An aspartate, flanked by an isoleucine and a methionine, sits in a long loop of the subtilisin inhibitor domain-containing protein from Streptosporangium saharense. That loop and the nearby helices and strands form the site for the antibody Fv variants compared here.

Target sequence: MRTVKIVATVLTLTAATMPSPLSGAVSESAVTLSLSVGDSPARSVLLRCDRDDSRPSFATACGMLGRFGGDLTRMTYDIDMICDEERVPHTVSASGTWEGRAVRFEHTYDNRCELTALTGPVFSF

Starting Fv: VH: QITLKESGPTLVKPTQTLTLTCTFSGFSFYTSGVIISWIRQPPGKALEWLASIDYSDKKLNNPSLKSRLTVTKDTSKNQVVLTMTNMDPVDTATYYCARSGSIIGDGPRHYVWGQGTLVTVSS VL: DIQMTQSPSSLSTSVGDRVTITCRASQGIRHLLAWYQQKPGKAPKLLIYAASNLQSGVASRFSGSGSGTDFTFTISSLQPEDVATYFCQQTSVYTRTFGQGTKLEIK

Here is the predicted structure of the unmutated complex.
């Protein structure tokens, strides 16, 4: 039986107002990813890796994060990749929870080639 | 099995242009993710990266040598060619070609070097 | 250009000892560092990539750590076949730079 998508994350409202959704432990993996290219406005997605997701690109990003235990500072995709593109800053961030632990990551890559070399498909939205 | 072999002259005179060919087997530049690099090592000294070329024809040269270096590939012959102009006795070294990269990000990483070829530059 | 400084230049120690070699980058390179082993007359062999990842087929006594500018390579228990020169390499997407090498010998 496919349930209606119940966001198990009751949204962590502010700490003072959060409903307390649990009795028993829940390992949450929900990470907001953000990408800003040059002067363009940031784009963001909420990546859920603790349940089924219908977008194939999210499943691939979840696989990458899982390989590194949610630690985006350790990510490598192709460390041998060479980049000859000019500088167009790609500023990324990740904020949320991976398997119950906080995730916070922010970095600016010099171009898409460098972003891809280190993060692969994680920020390909 | 992946193999690479360097070929070319072993003795050149100062000011001449060196041309080395890396011939490889067990893989192809038609597949994504492959990178071939040239590295040299003067006798008893540190390794020095010279140039790299990837499957999509991206090229990168060591900035300290960039005006002297040209790297090209012939995908159908499984060859990469290094050209280095204005050779000098300080360029005497063993020259290696090496494969790195993978087909898809987290796929198998194949780091394989050729046996190297000693190039002596003397008058 | 990113300069890589290895320490020590040479090291002589006993079988079974713990060996530590350090590498320092002139600017931050995150985790983009590799460690190579080179035996006399042979091409270099990759041991560690991305600072801490062991290459397939490499013995587990080899390890690496560090990020930013300071990196450490360790052999937990030196074996006779580990006599070689060891190089670090920064692996940024724009350049490659090797350290000057550390010659490791057995007393």
């Amino acid at each position: 039986m496919r349930t209606v998508k119940i966001v198990a994350t009751v949204l962590t409202l502010t700490a003072a107002t959060m409903p307390s959704p649990l009795s028993g432990a829940v390992s949450e993996s929900a990470v907001t990813l953000s990408l800003s290219v040059g002067d363009s406005p940031a784009r963001s997605v909420l990546l859920r890796c603790d349940r089924d997701d219908s977008r194939p690109s999210f499943a691939t990003a979840c696989g990458m994060l899982g390989r590194f235990g949610g630690d985006l500072t350790r990510m490598t995709y192709d460390i041998d990749m060479i980049c000859d593109e000019e500088r167009v800053p790609h500023t990324v961030s990740a904020s949320g929870t991976w398997e119950g632990r906080a995730v916070r990551f922010e970095h600016t890559y010099d171009n898409r080639c460098e972003l891809t070399a280190l993060t692969g498909p994680v920020f390909s939205f | 099995q992946i193999t690479l072999k360097e070929s070319g002259p072993t003795l050149v005179k100062p000011t001449q242009t060196l041309t080395l060919t890396c011939t490889f087997s067990g893989f192809s530049f038609y597949t994504s993710g492959v990178i071939i690099s040239w590295i040299r090592q003067p006798p008893g000294k540190a390794l020095e990266w010279l140039a790299s070329i990837d499957y999509s024809d991206k090229k990168l040269n060591n900035p300290s040598l960039k005006s002297r270096l040209t790297v090209t590939k012939d995908t159908s012959k499984n060859q990469v060619v290094l050209t280095m102009t204005n050779m000098d006795p300080v360029d005497t070294a063993t020259y290696y070609c090496a494969r790195s990269g993978s087909i898809i990000g987290d796929g198998p990483r194949h780091y394989v070097w050729g046996q190297g070829t000693l190039v002596t530059v003397s008058s | 250009d990113i300069q890589m400084t290895q320490s020590p230049s040479s090291l002589s120690t006993s079988v079974g000892d713990r060996v530590t070699i350090t590498c320092r980058a002139s600017q931050g390179i995150r985790h983009l560092l590799a460690w190579y082993q080179q035996k006399p007359g042979k091409a270099p062999k990759l041991l560690i990539y991305a600072a801490s990842n062991l290459q397939s087929g490499v013995a587990s006594r080899f390890s690496g750590s560090g990020s930013g500018t300071d990196f450490t390579f360790t052999i937990s228990s030196l074996q006779p076949e580990d006599v070689a020169t060891y190089f670090c390499q920064q692996t940024s997407v724009y350049t490659r730079t090797f350290g000057q090498g550390t010659k490791l010998e057995i007393k």

Every structure and binding outcome below comes from prediction, and none has been measured. Numbering runs sequentially along each chain, rather than by an antibody scheme. Each round is compared with the parent, meaning the best design so far.

## Round 1: Larger side chains in CDR-H2

Q: Tighter or looser binding after heavy-chain Ser52Arg + Lys58Tyr?

A: Much looser, by prediction. In the parent, heavy-chain Ser52 grazes target Ile82, while Lys58 lies against the target's Ile82 and Asp84 and forms a salt bridge with its Glu85. The variant has no reliable pose, so crowding and a lost charge pair are only possible explanations.

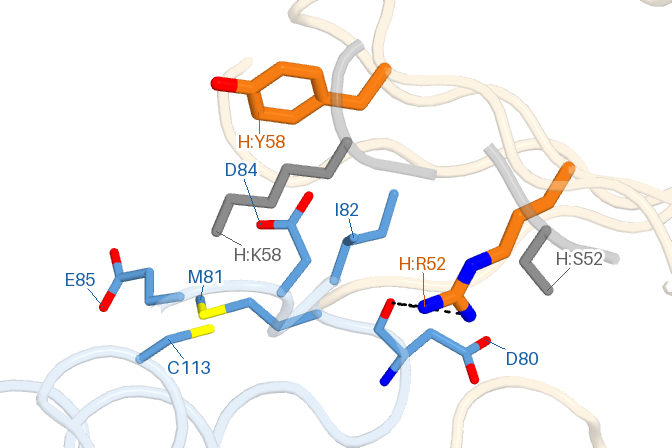
Heavy-chain Ser52Arg + Lys58Tyr near target Ile82, Asp84 and Glu85, with old side chains gray, new ones orange and target residues blue. Dashes in these pictures mark polar contacts in a single prediction; the text follows the consensus of the predictions, so the two can differ.

## Round 2: Around the aspartate

Q: What's the likely effect of heavy-chain Ile35Thr + Gly101Glu?

A: A large predicted loss in binding. Both original residues meet target Asp80, the isoleucine by packing and the glycine through a backbone hydrogen bond. The variant cannot be placed with confidence. A glutamate could repel that aspartate, though neither substitution is tested alone.

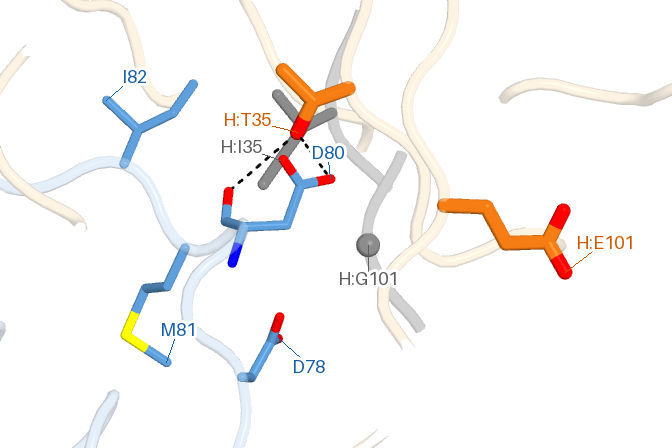
Heavy-chain Ile35Thr + Gly101Glu beside target Asp78, Asp80 and Ile82.

## Round 3: Polar swaps on both chains

Q: Does heavy-chain Lys58Arg + Arg109Gln + light-chain His31Asn reduce affinity for the target?

A: Yes, predicted affinity falls sharply. Besides the lysine's contacts, this puts two hydrogen bonds to the target backbone at risk: heavy-chain Arg109 to Tyr77, and light-chain His31 to Met75. No dependable complex emerges to show which matters.

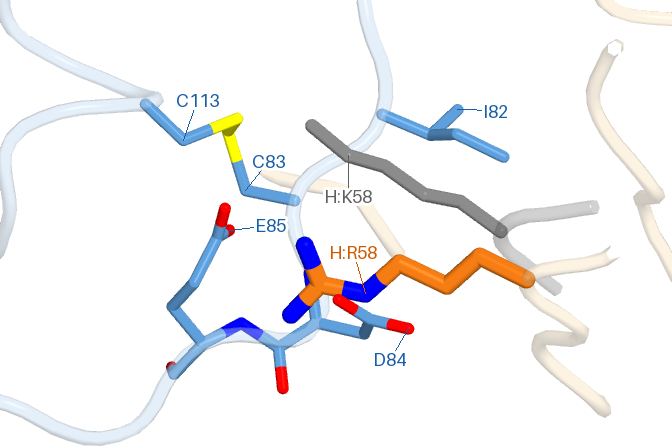
Heavy-chain Lys58Arg, overlaid on the parent's pose near target Ile82, Asp84 and Glu85.

## Round 4: A leucine and an arginine

Q: Does the heavy-chain Leu60Ala + Arg109Tyr variant hold the target more tightly?

A: Seemingly not; its modelled grip loosens. Alanine shortens a side chain that rests on target Ile82, and tyrosine replaces the arginine bonded to target Tyr77. Either could cost binding, but the new pose is uncertain.

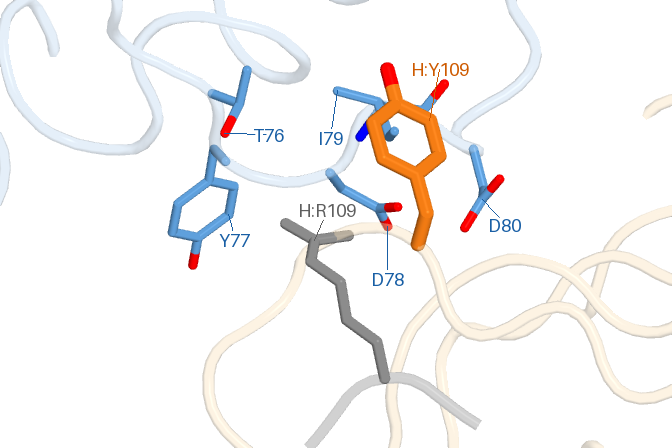
Heavy-chain Arg109Tyr, overlaid on the parent's pose near target Tyr77 and Asp78.

## Round 5: Aromatics in CDR-H3

Q: How does heavy-chain Gly105Phe + Asp106Trp affect complex formation?

A: Complex formation is predicted to be favoured, and this becomes the parent. Where the glycine only brushes target Tyr77, phenylalanine settles against Met64, Phe68, Thr76 and Tyr77. Tryptophan gives up the aspartate's salt bridge to target Arg67 but packs against that residue and Met64.

Covering this largely hydrophobic patch plausibly outweighs losing both the salt bridge and the packing of light-chain Arg30 against target His107.

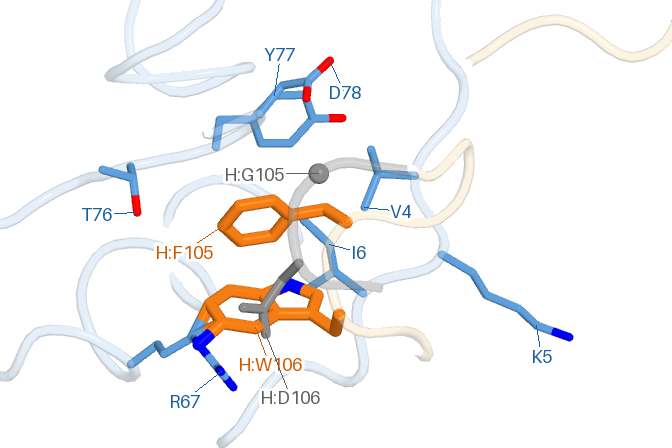
Heavy-chain Gly105Phe + Asp106Trp with target Arg67, Thr76 and Tyr77.

## Round 6: Valine and methionine

Q: Would heavy-chain Gly101Val + light-chain Arg30Met make a stronger or weaker binder?

A: Weaker, the prediction says. Valine loses the glycine's backbone hydrogen bond to target Asp80, and light-chain Arg96 loses its bond to that residue too. Methionine trades a hydrogen bond with target His107 for packing against His107 and Leu118. New contacts from heavy-chain Ser102 apparently fail to compensate.

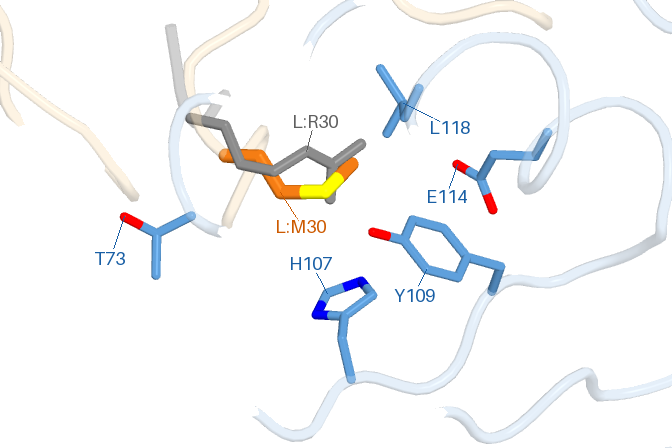
Light-chain Arg30Met beside target His107 and Leu118.

## Round 7: An amide and an isomer

Q: Tighter or looser binding after heavy-chain Lys58Gln + Ile103Leu?

A: Far looser in the model, with no trustworthy pose. The isoleucine has no consistent target contact in the parent, whereas the lysine pairs with target Glu85. Suspicion falls on the lost charge, although leucine might also reshape CDR-H3.

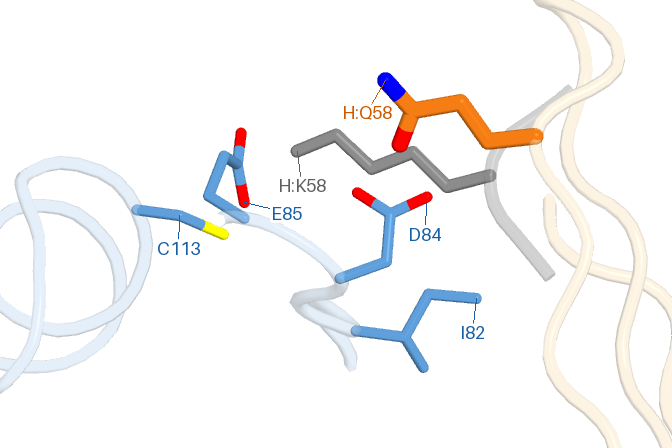
Heavy-chain Lys58Gln, overlaid on the parent's pose near target Asp84 and Glu85.

## Round 8: Tyrosines to leucines

Q: What's the likely effect of heavy-chain Tyr111Leu + light-chain Tyr94Leu?

A: A steep loss in computed binding. The heavy-chain tyrosine packs against and hydrogen-bonds to target Asp80, and the light-chain one lies on target Cys83 and Glu114. Leucine offers neither a flat ring nor a hydroxyl, which may be why no convincing complex forms.

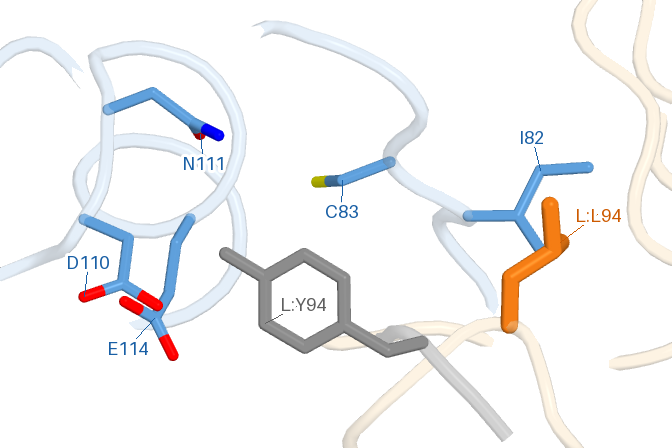
Light-chain Tyr94Leu, overlaid on the parent's pose near target Cys83 and Glu114.

## Round 9: Branched side chains in CDR-H3

Q: Does heavy-chain Gly101Leu + Phe105Ile reduce affinity?

A: Yes, affinity is expected to decrease. Isoleucine keeps target Phe68 and Tyr77 and adds a backbone hydrogen bond to the latter, but no longer reaches Met64 or Thr76. Leucine, like valine before it, loses the glycine's bond to target Asp80, suggesting that a side chain fits poorly here. New bonds to target Asp78 do not rescue the variant.

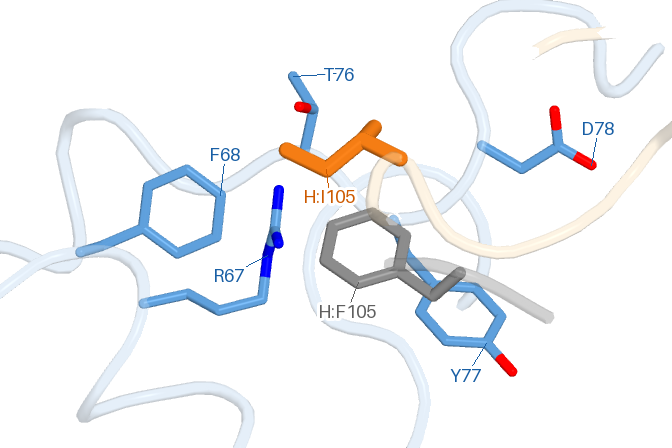
Heavy-chain Phe105Ile near target Phe68 and Tyr77, with the parent overlaid on the new pose.

## Round 10: Serine and aspartate

Q: Does the heavy-chain Lys58Ser + Trp106Asp variant hold on more tightly?

A: Seemingly not; its predicted grip loosens greatly, and its pose is unresolved. Serine lacks the lysine's reach and charge near target Asp84 and Glu85. Aspartate removes the ring lying on target Met64 and Arg67, so both substitutions could contribute.

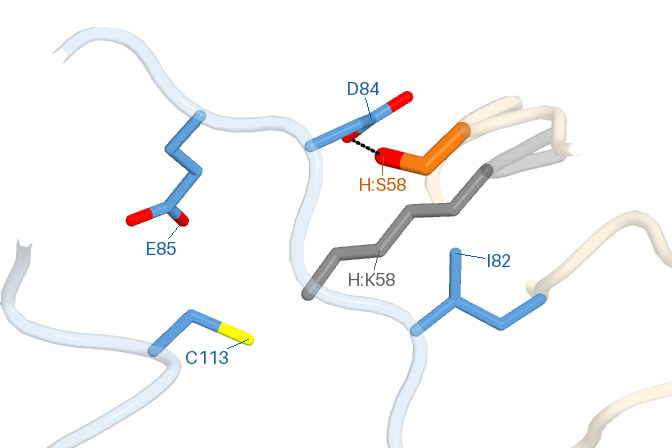
Heavy-chain Lys58Ser beside target Ile82, Asp84 and Glu85.

## Round 11: Across CDR-H1 and CDR-H3

Q: What does heavy-chain Tyr30Asp + Ile35Thr + Ser102Arg do to complex formation?

A: The complex is predicted to be favoured, and all three substitutions carry forward. Threonine replaces packing on target Asp80 with a hydrogen bond to its backbone. Arginine reaches the backbone of target Tyr77, where serine only skims Asp80. Heavy-chain position 30 makes no lasting contact either way.

The new bonds may explain the gain, although light-chain Arg96 loses its own to target Asp80. The same threonine appears in round 2, which points toward the glutamate as the trouble there.

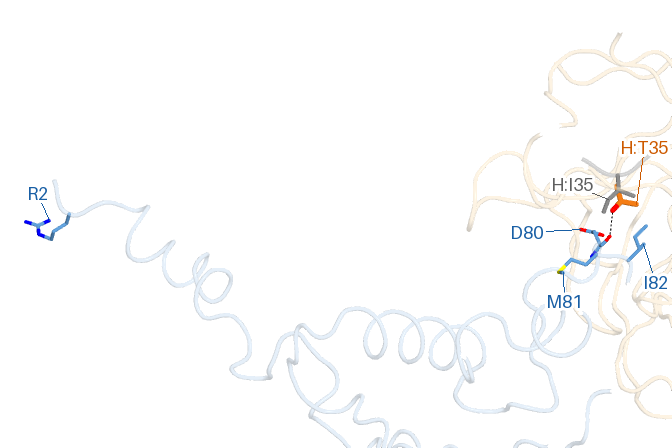
Heavy-chain Ile35Thr beside target Asp80, Met81 and Ile82.

## Round 12: Proline in CDR-L3

Q: Would you call the light-chain Thr95Pro variant a stronger or weaker binder?

A: Stronger, as modelled, making it the new parent. Neither residue steadily touches the target, yet the pose shifts. Heavy-chain Thr35 gains packing and Ser100 a hydrogen bond at target Asp80, while heavy-chain Arg102 leans on target Tyr77. Losses include the salt bridge from heavy-chain Lys58 to target Glu85 and the backbone bond from heavy-chain Gly101.

Proline restricts the backbone, so it may act indirectly by setting the shape of CDR-L3.

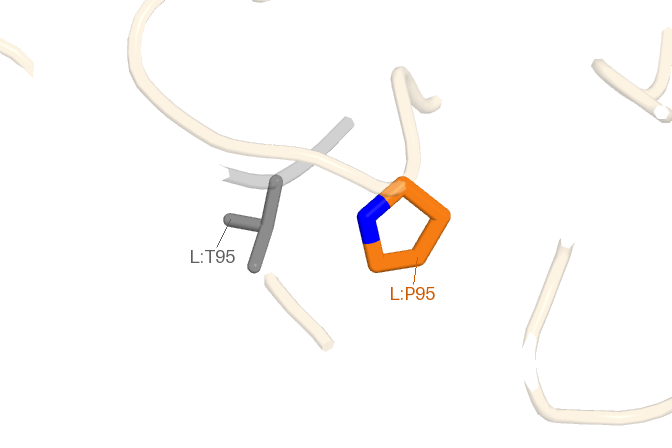
Light-chain Thr95Pro, with no target residue near enough to draw.

## Round 13: Serine and tyrosine

Q: Tighter or looser binding after heavy-chain Arg102Ser + light-chain His31Tyr?

A: Neither, really, in the prediction, so the parent stays. Tyrosine keeps the histidine's contacts with target Thr73, Arg74 and the Met75 backbone, and adds packing on Met75. Serine lets go of target Tyr77, as does neighbouring heavy-chain Ile103, while heavy-chain Arg109 gains a salt bridge to target Asp78. The gains and losses may cancel.

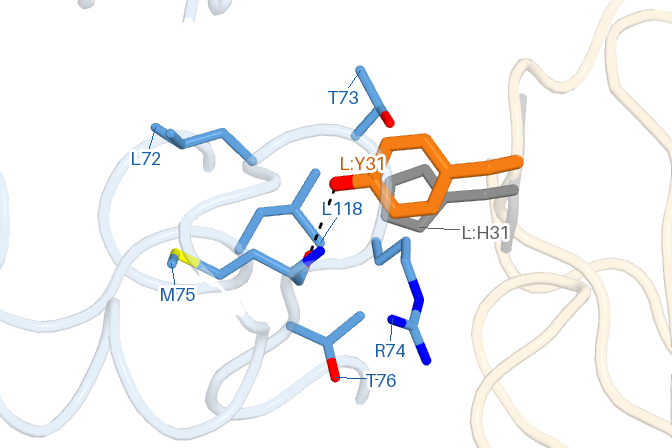
Light-chain His31Tyr with target Thr73, Arg74 and Met75.

## Round 14: Isoleucine and arginine

Q: What's the likely effect of heavy-chain Thr35Ile + Lys58Arg?

A: A large loss in predicted binding. Isoleucine touches target Asp80 and Met81 but cannot make the threonine's hydrogen bond. Arginine preserves the lysine's packing and its bond to the target Ile82 backbone, yet lacks the salt bridge that lysine now makes with target Asp84. Packing alone seems a poor replacement for these polar contacts.

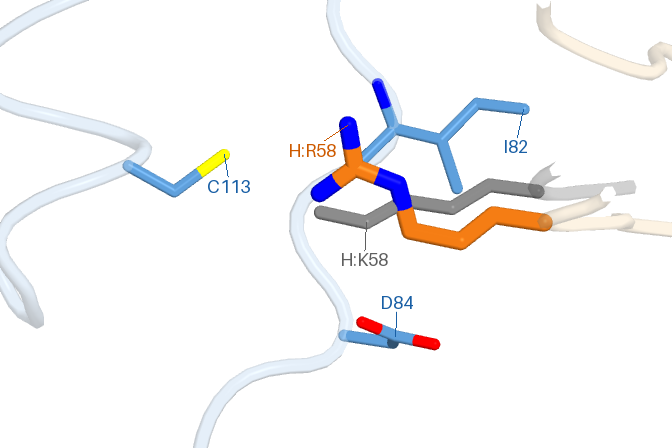
Heavy-chain Lys58Arg beside target Ile82 and Asp84.

## Round 15: A charge in CDR-L1

Q: Does light-chain Leu32Asp reduce affinity?

A: Yes, computed affinity drops a long way. Leucine nestles against target Leu118, which aspartate hardly reaches, and light-chain Arg30 also loses its hydrogen bond to target His107. The likely cost is replacing a hydrophobic contact with a charge that prefers water.

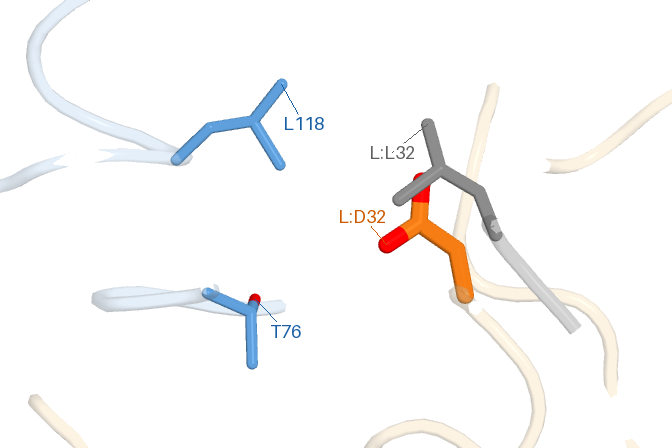
Light-chain Leu32Asp near target Thr76 and Leu118.

## Round 16: Aspartate and tyrosine

Q: Does the heavy-chain Trp106Asp + light-chain His31Tyr variant hold the target more tightly?

A: By prediction, yes, and both substitutions are kept. In this parent the tryptophan no longer has a stable target contact, and aspartate makes none either. Tyrosine again adds packing on target Met75.

Heavy-chain Arg102, retained this time, gains a hydrogen bond to target Tyr77, while heavy-chain Ile103 and Ile104 pick up target Ile79 and Gly63 respectively. CDR-H3 may be seating better, but the credit cannot be divided between the substitutions.

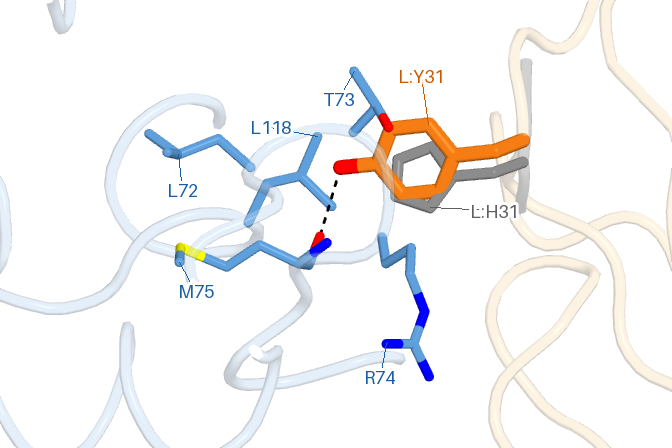
Light-chain His31Tyr beside target Thr73, Arg74, Met75 and Leu118.

## What this target wants

The round 16 variant is the best overall, with a confidently modelled interface and far better predicted binding than the start. It carries heavy-chain Tyr30Asp + Ile35Thr + Ser102Arg + Gly105Phe and light-chain His31Tyr + Thr95Pro.

Final Fv: VH: QITLKESGPTLVKPTQTLTLTCTFSGFSFDTSGVTISWIRQPPGKALEWLASIDYSDKKLNNPSLKSRLTVTKDTSKNQVVLTMTNMDPVDTATYYCARSGRIIFDGPRHYVWGQGTLVTVSS VL: DIQMTQSPSSLSTSVGDRVTITCRASQGIRYLLAWYQQKPGKAPKLLIYAASNLQSGVASRFSGSGSGTDFTFTISSLQPEDVATYFCQQTSVYPRTFGQGTKLEIK

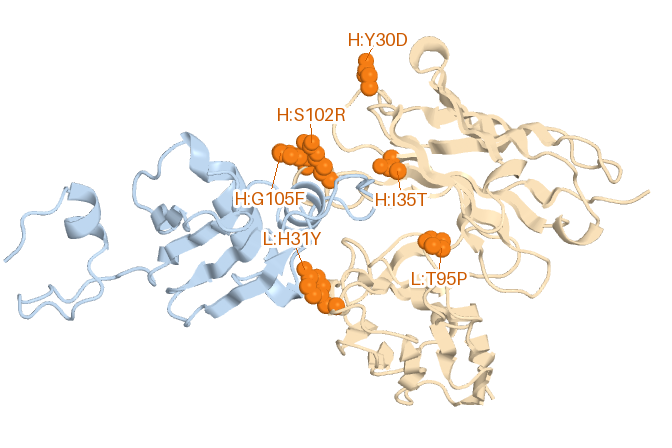
The whole final complex, with the target pale blue, the binder pale orange and side chains that differ from the start as orange spheres.

The predictions favour polar partners around target Asp80: hydroxyl-bearing heavy-chain Thr35 and Ser100 and light-chain Tyr94, plus a salt bridge from light-chain Arg96. Around target Tyr77 and the adjacent helix, they favour heavy-chain Arg102 followed by the hydrophobic Ile103, Ile104 and Phe105. Heavy-chain Asp54, Lys58 and Leu60 cover target Ile82.

On the light chain, the preferred pattern is a hydrophobic Leu32 against target Leu118, Arg30 bonding to target His107, an aromatic at position 31 beside target Met75, and a proline at 95 that needs no direct contact.

The predictions argue most directly against an acidic residue at light-chain position 32. Every variant replacing heavy-chain Lys58 or Gly101 also fares worse, as does the one replacing two interface tyrosines with leucines, though none of those substitutions is tested alone.